An arginine, long and positively charged, sat in a loop at one edge of the binding site, beside a patch of leucine, proline and aromatic side chains. It belonged to the target, a DNA primase/polymerase bifunctional N-terminal domain-containing protein from Streptomyces, shown here as what may be a single domain.

Target sequence: MLLPVGRSFDVLEVAEYAGGHALVRLERMGLPLGPVAVTPHGRAQFFVAPGAAAELPELLYRMGWDDADLDLRCLGPGDHITAPPSDLGGLGPVRWLRPPTLDTAGRPPHARLVLGTLAYLSHRAGA

Starting minibinder, 63 residues: MSEVLRAIKKALGGREIRSVNEAPDTLRENEAALFAVEVESGRHYLVVVIREDGRLRGKAKEQ

Co-folded model of the target and the binder:
């Protein structure tokens, strides 16, 4: 079951460990957040506002991450993700770490609100 | 027709589905799922379906 990326959301993807810690920090900060999925291959997928994939190089440059080899990427137009249904079969064990709600699935936060935390934790995990 | 597909159709408010990604027959309590739907007019929707208190609830947002 594949969802197209780039229409209502882009996806910032990091290692599951880094993403799990980032989510805890972001929630403590009270930031608006979207759904977060975890894949069986150990990736955390943060839903963010569309356009993030095109903006990512500039955002990383402005934050001082342009020379870092981060385990972080952004999925955008032309990409697809497997969305959880957590025990519905046919899709494998992709699961929600932060599930969508009736109001939040189509209104994820701008990447600039979460990227600094994701980059920092991805950098520390790789060190 | 599965109960999940019925919830998707209800969230679309009578718009006829042209295509939708593969949907399960049902969800467990407190499970959520997202669907990409194209309707017969050619418009695209993101539909969320959640089982709460034994009932499937859905909401659609045009992409």
């Amino acid at each position: 079951m594949l969802l197209p990326v780039g229409r209502s959301f882009d996806v910032l993807e990091v290692a599951e460990y880094a993403g799990g810690h980032a989510l805890v920090r972001l929630e403590r900060m009270g930031l608006p957040l979207g759904p977060v999925a975890v894949t069986p291959h150990g990736r955390a997928q943060f839903f963010v506002a569309p356009g993030a994939a095109a903006e990512l190089p500039e955002l990383l440059y402005r934050m001082g991450w342009d020379d870092a080899d981060l385990d972080l990427r952004c999925l955008g137009p032309g990409d697809h993700i497997t969305a959880p249904p957590s025990d519905l079969g046919g899709l494998g064990p992709v699961r929600w770490l932060r599930p969508p709600t009736l109001d939040t699935a189509g209104r994820p936060p701008h990447a600039r609100l979460v990227l600094g935390t994701l980059a920092y934790l991805s950098h520390r995990a790789g060190a | 027709m599965s109960e999940v597909l019925r919830a998707i159709k209800k969230a679309l408010g009578g718009r006829e589905i042209r295509s939708v990604n593969e949907a399960p027959d049902t969800l467990r309590e407190n499970e959520a799922a997202l669907f990409a739907v194209e309707v017969e007019s050619g418009r695209h929707y993101l539909v969320v379906v959640i089982r709460e208190d034994g009932r499937l609830r859905g909401k659609a947002k045009e992409q």

All structures and effects on binding were computed, so they are presumably reasonable guesses, but none was measured.

The binder met the target mainly through three strands. On the first, L34 lay against target L3, F47, W96 and P100. The second placed H44 by target R7, L46 on target F9, and V48 and I50 on target L102. The third lay beside the target loop containing L102, D103 and G106. Below, target residues are always identified as such, and all others are the binder's.

## Candidate 1: H44R

With H44R, the complex was predicted to form about as readily as with the starting design, which remained the current lead. H44 had touched target R7 and hydrogen-bonded to it. Arginine kept the contact but lost the bond and brought two positive charges together. The lack of a penalty suggested that histidine had contributed little.

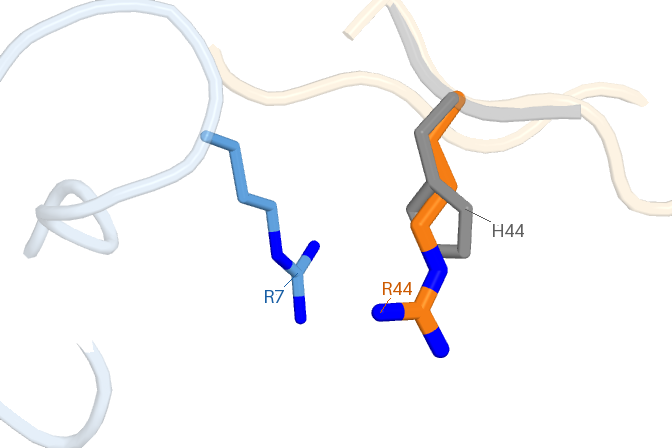
H44R beside target R7, with the old side chain in gray, the new one in orange and the target in blue. The close-ups each come from a single predicted structure, whose polar contacts are dashed; the text goes by what most predictions agree on, which may be fewer bonds.

## Candidate 2: A36N

The A36N variant was predicted to outperform the current lead, and took its place. Both the small alanine and the larger, polar asparagine rested on target P4 from the first strand, while L46 gained a contact with target A105. The sheet may have settled more snugly, though no new hydrogen bond explained the gain.

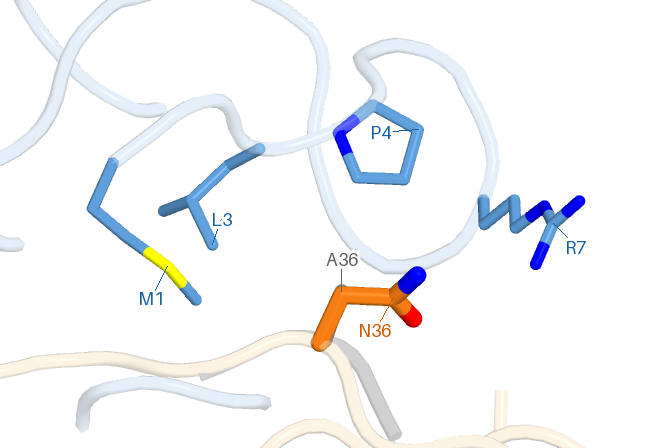
A36N with target M1, L3, P4 and R7.

## Candidate 3: G58W

The G58W variant was expected to associate more readily than the current lead, and the mutation was kept alongside A36N. Like glycine, tryptophan at this third-strand position only grazed target L102. Elsewhere, V48 reached target A105 and H44 eased away from target R7. Glycine generally suits strands poorly, so the benefit may have come indirectly from a steadier sheet.

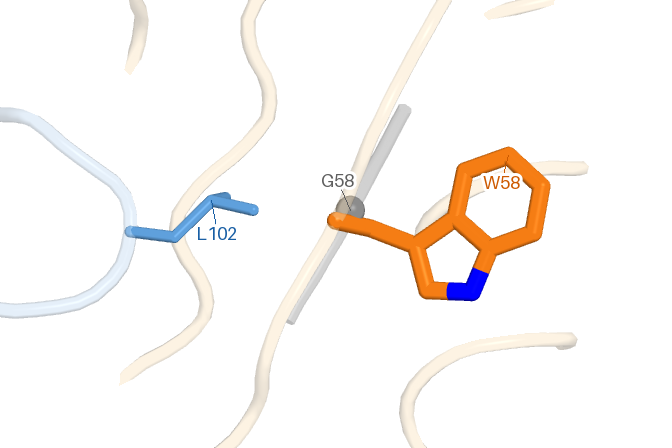
G58W near target L102.

## Candidate 4: H44E+K59R

In the modelled complex, H44E+K59R bound more favorably than the current lead, and both mutations were carried forward. Histidine had by now scarcely reached target R7, whereas the negatively charged glutamate formed a salt bridge with it. On the third strand, R59 did as lysine had done, lying against target L102 and pairing with target D103. L46 also gained target L3. The new salt bridge was the likelier cause, but this candidate alone could not separate the mutations.

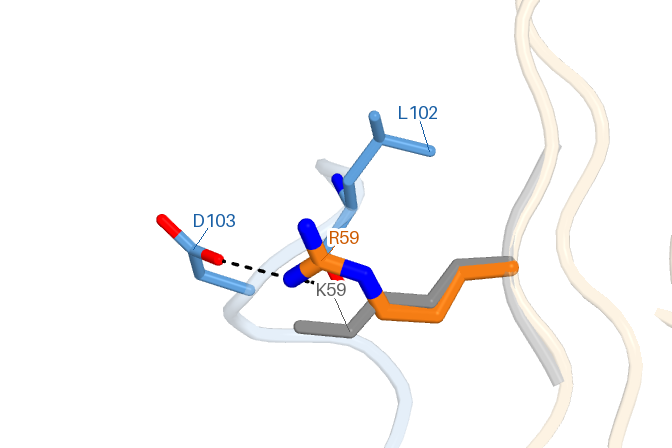
K59R with target L102 and D103.

## Candidate 5: Q63L

After Q63L, the complex was predicted to form less readily, and the current lead stood. Glutamine, the binder's last residue, had touched target R7 and hydrogen-bonded to target S8. Leucine stayed against target R7 and made a backbone hydrogen bond to it, but the bond to the serine disappeared. A polar side chain probably suited this edge better.

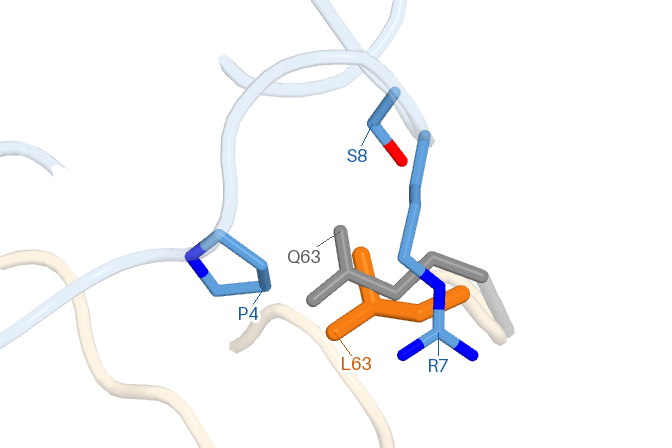
Q63L with target P4, R7 and S8.

## Candidate 6: N36A+E44R

Against N36A+E44R, the current lead remained the better predicted binder. Alanine only brushed target L3 and P4, giving up asparagine's closer contact with the proline, and R44 replaced the salt bridge to target R7 with a like charge. L46 lost target L3, and Q63 lost its bond to target S8. Either mutation could have been responsible.

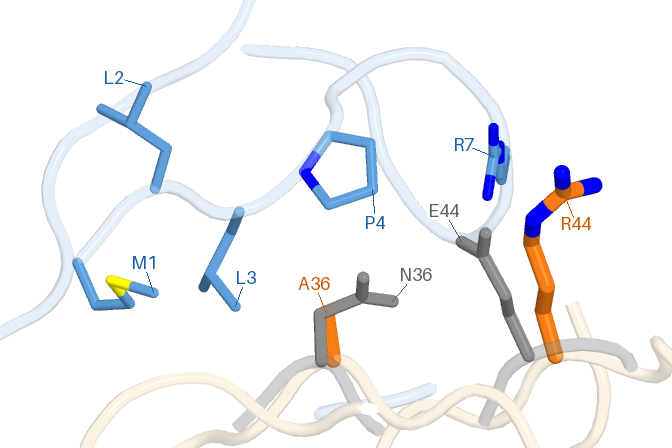
N36A+E44R with target M1, L2, L3, P4 and R7.

## Candidate 7: N21I+A32L

The N21I+A32L variant was expected to associate far less readily than the current lead and was set aside. Loop residue N21 had rested on target M1, but isoleucine found no stable partner. On the first strand, A32 had touched target P100 and made a backbone hydrogen bond to target W96. Leucine instead met target L3 and A105, and the whole binder shifted.

New contacts arose between R28 and target P85, N30 and target W96, and E31 and target M1, but L34 came away from target F47, W96 and P100. Extra bulk at position 32 plausibly displaced the strand, although neither mutation was tried alone.

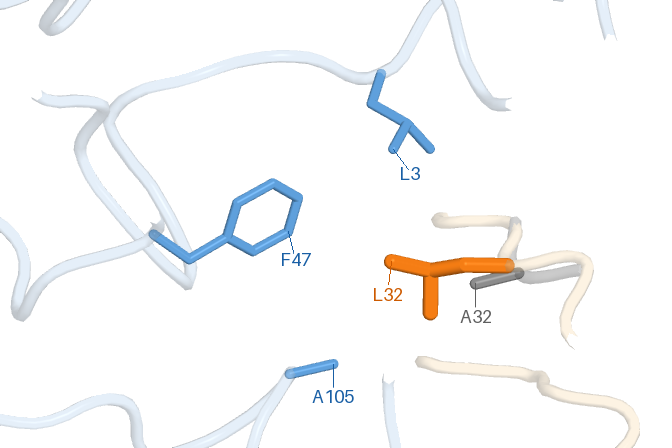
A32L with target L3, F47 and A105, the old binder laid onto the new pose.

## Candidate 8: E44V

As modelled, E44V bound less favorably than the current lead, so glutamate stayed. Short, uncharged valine hardly reached target R7, and L46 lost target L3. Since valine generally sits well in strands, the missing salt bridge was a more likely explanation than a damaged fold.

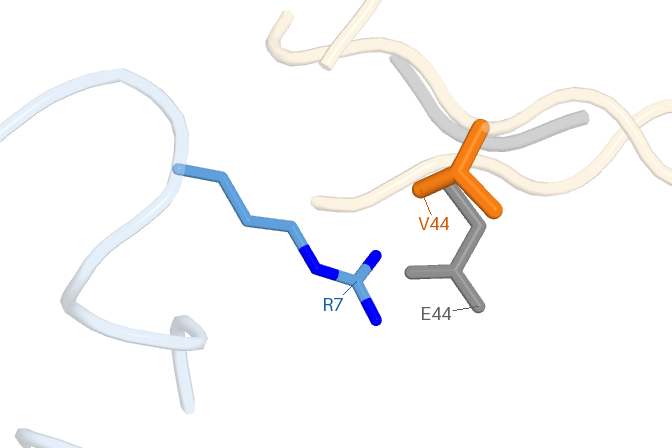
E44V beside target R7.

## Candidate 9: L34M

With L34M, the complex was predicted to form about as readily as before, and leucine was retained. Methionine kept the contacts with target L3, F47, W96 and P100 and added target A105. Its flexible, nonpolar chain apparently adapted to this hydrophobic patch, though the extra contact brought no clear advantage.

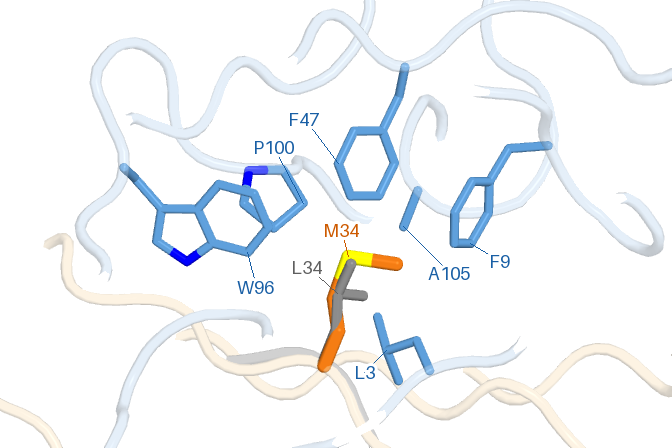
L34M among target L3, F9, F47, W96, P100 and A105.

## Candidate 10: L46V+Q63M

Compared with L46V+Q63M, the current lead was by far the better predicted binder and was kept. From the middle strand, L46 had reached target L3, F9 and A105, while the shorter valine merely skimmed target S8. M63 still touched target R7 but lacked the hydrogen bond to target S8. I50 gained target T101, and N21 lost target M1. Lost hydrophobic packing at position 46 probably mattered, but its share was not isolated.

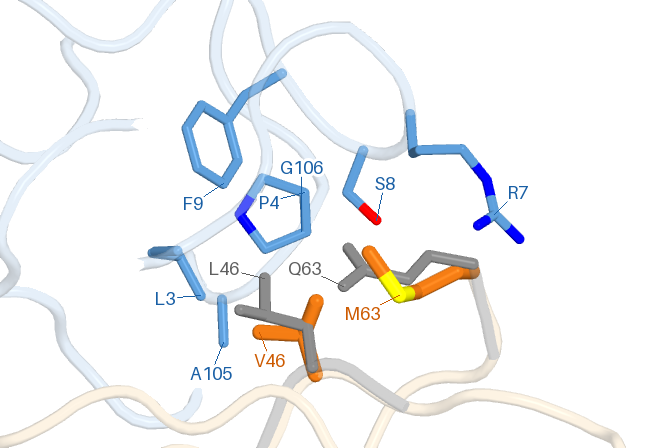
L46V+Q63M with target L3, R7, S8, F9 and A105.

## Candidate 11: R59N

The R59N variant was expected to associate about as readily as the current lead and did not replace it. Asparagine gave up the salt bridge to target D103, but stayed against target L102 and hydrogen-bonded to its backbone. I50 also gained target T101. Either these contacts compensated, or this salt bridge had been worth little.

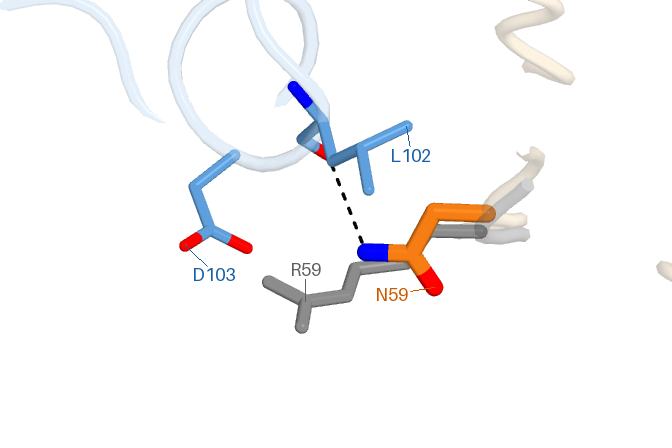
R59N with target L102 and D103.

## Candidate 12: L34F

In the computed complex, L34F bound far less favorably than the current lead and was dropped. Phenylalanine touched the same target residues as methionine had, and I50 gained target T101. However, L46 lost target L3 and V48 lost target L102. The rigid ring may have propped the neighboring strand away from the target, where leucine and methionine had let it lie close.

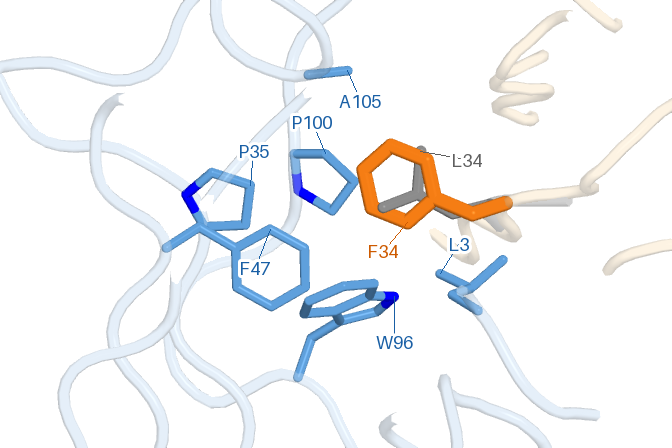
L34F among target L3, P35, F47, W96, P100 and A105.

## Candidate 13: R59K

After R59K, the complex was predicted to form about as readily, leaving the current lead unchanged. Lysine, also long and positive, preserved the contact with target L102 and the salt bridge to target D103. Because this reversal undid half of candidate 4 at no evident cost, it pointed to H44E as the source of that gain.

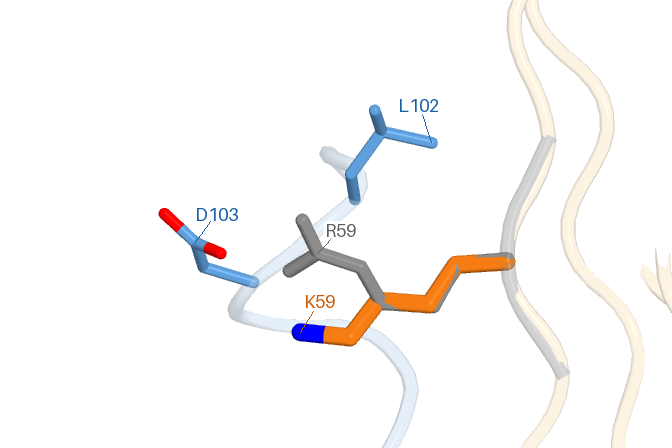
R59K with target L102 and D103.

## Candidate 14: E44R+K61E

E44R+K61E was predicted to fall far short of the current lead, and neither mutation was kept. R44 again put a positive charge by target R7. K61 had lain against target G106 and hydrogen-bonded to its backbone, whereas glutamate, lacking lysine's donor group, only grazed target G106 and R107. As in candidate 6, L46 lost target L3 and Q63 its bond to target S8. Losing both polar attachments may have compounded the cost.

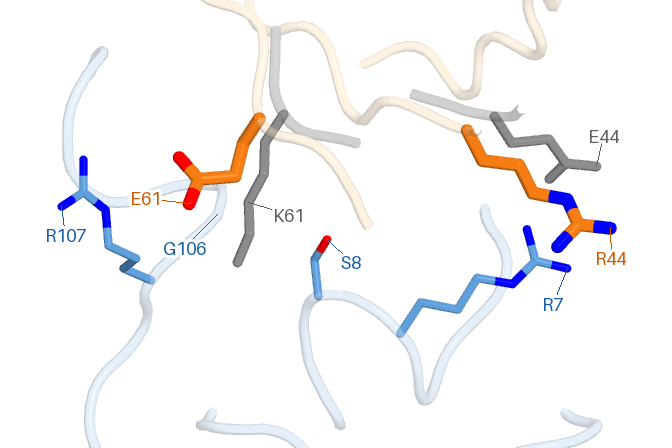
E44R+K61E with target R7, S8, G106 and R107.

## Candidate 15: L46P

The L46P variant was expected to associate far less readily than the current lead and was discarded. It could not be placed reliably on the target, so its contacts were unknown. Proline lacks both leucine's reach and the backbone NH used in strand pairing, so it probably disrupted the sheet as well as the packing against target L3, F9 and A105.

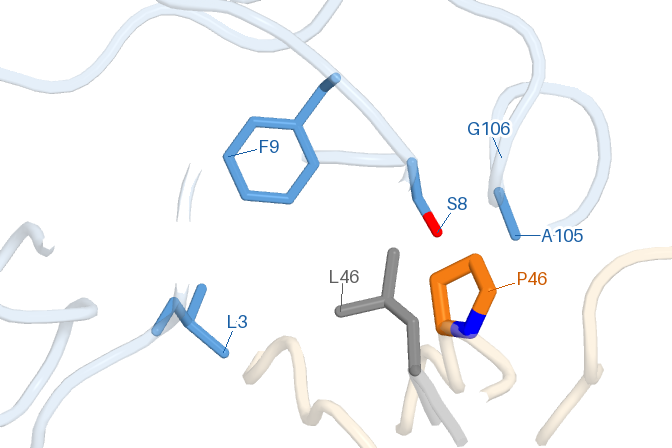
L46P with target L3, S8, F9, A105 and G106.

## Candidate 16: E44P+R59M

As modelled, E44P+R59M bound far less favorably than the current lead, which stood. Proline scarcely met target R7, and methionine kept target L102 without pairing with target D103, so both salt bridges vanished. Since position 59 had tolerated uncharged asparagine, proline in the second strand was the stronger suspect, though it was not tested alone.

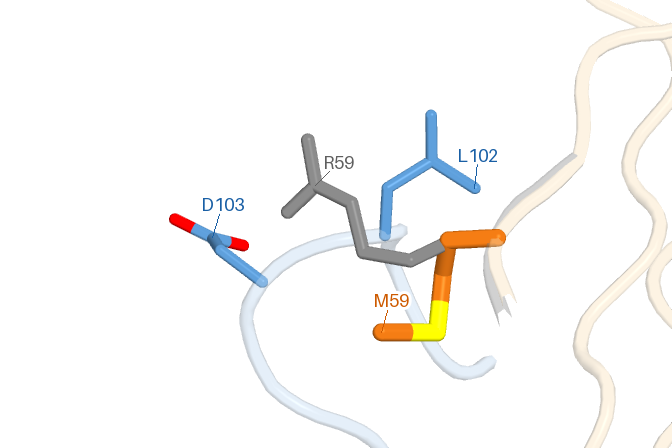
R59M with target L102 and D103.

## Candidate 17: N36K

With N36K, the complex was predicted to form less readily, and asparagine stayed. Both side chains rested on target P4, so the contacts did not explain the result. Together with candidate 2, it suggested that a mid-sized neutral residue fitted better than either tiny alanine or long, charged lysine.

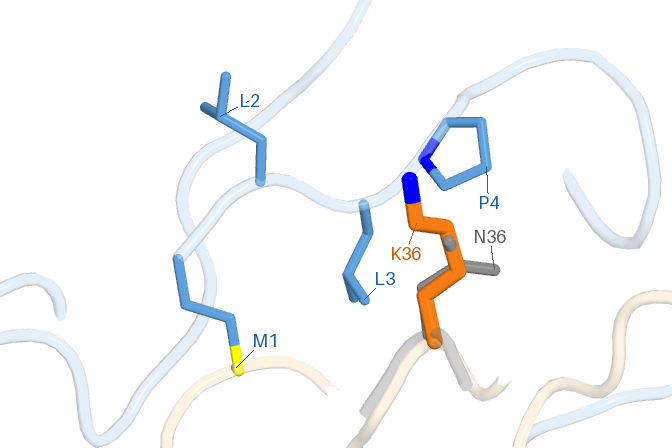
N36K with target M1, L2, L3 and P4.

## Candidate 18: N21D

The N21D variant roughly matched the current lead as a predicted binder and was not adopted. The similarly sized aspartate stayed on target M1 and added a hydrogen bond to the backbone of target L2. The cost of drawing a charged group away from water may have offset that bond.

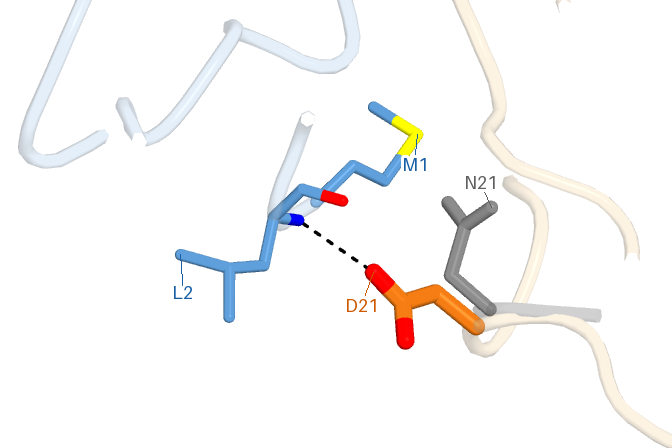
N21D with target M1 and L2.

## The resulting design

The best design overall was candidate 4, carrying A36N+H44E+G58W+K59R, which was predicted to bind far better than the starting design, with a confidently modelled interface.

Final sequence: MSEVLRAIKKALGGREIRSVNEAPDTLRENEAALFNVEVESGREYLVVVIREDGRLRWRAKEQ

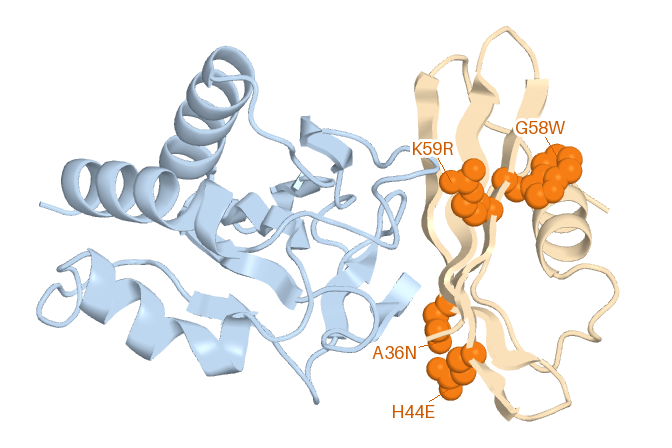
The whole final complex, with the target in pale blue, the binder in pale orange and the side chains of A36N+H44E+G58W+K59R as orange spheres.

## What the target wanted

The predictions favored a closely fitted hydrophobic center. That meant leucine or methionine at binder position 34 against target L3, F47, W96 and P100, and leucine at 46 against target L3, F9 and A105. V48 and I50 extended this surface to target L102 but were never varied, and the preferred pose had small A32 bonded through its backbone to target W96.

Around that center, they favored glutamate at 44 to pair with target R7, asparagine at 36 by target P4, and glutamine at 63 to bond with target S8. Lysine at 61 may also have helped, by bonding to target G106. Tryptophan was preferred to glycine at 58 despite little contact. Position 59 accepted arginine, lysine or asparagine, and position 21 asparagine or aspartate.

The predictions argued against phenylalanine at 34, lysine at 36, leucine at 63, loss of the negative charge at 44, and proline in the second strand. Enlarging residue 32, shortening residue 46 and reversing the charge at 61 also looked risky, although that evidence came only from paired mutations.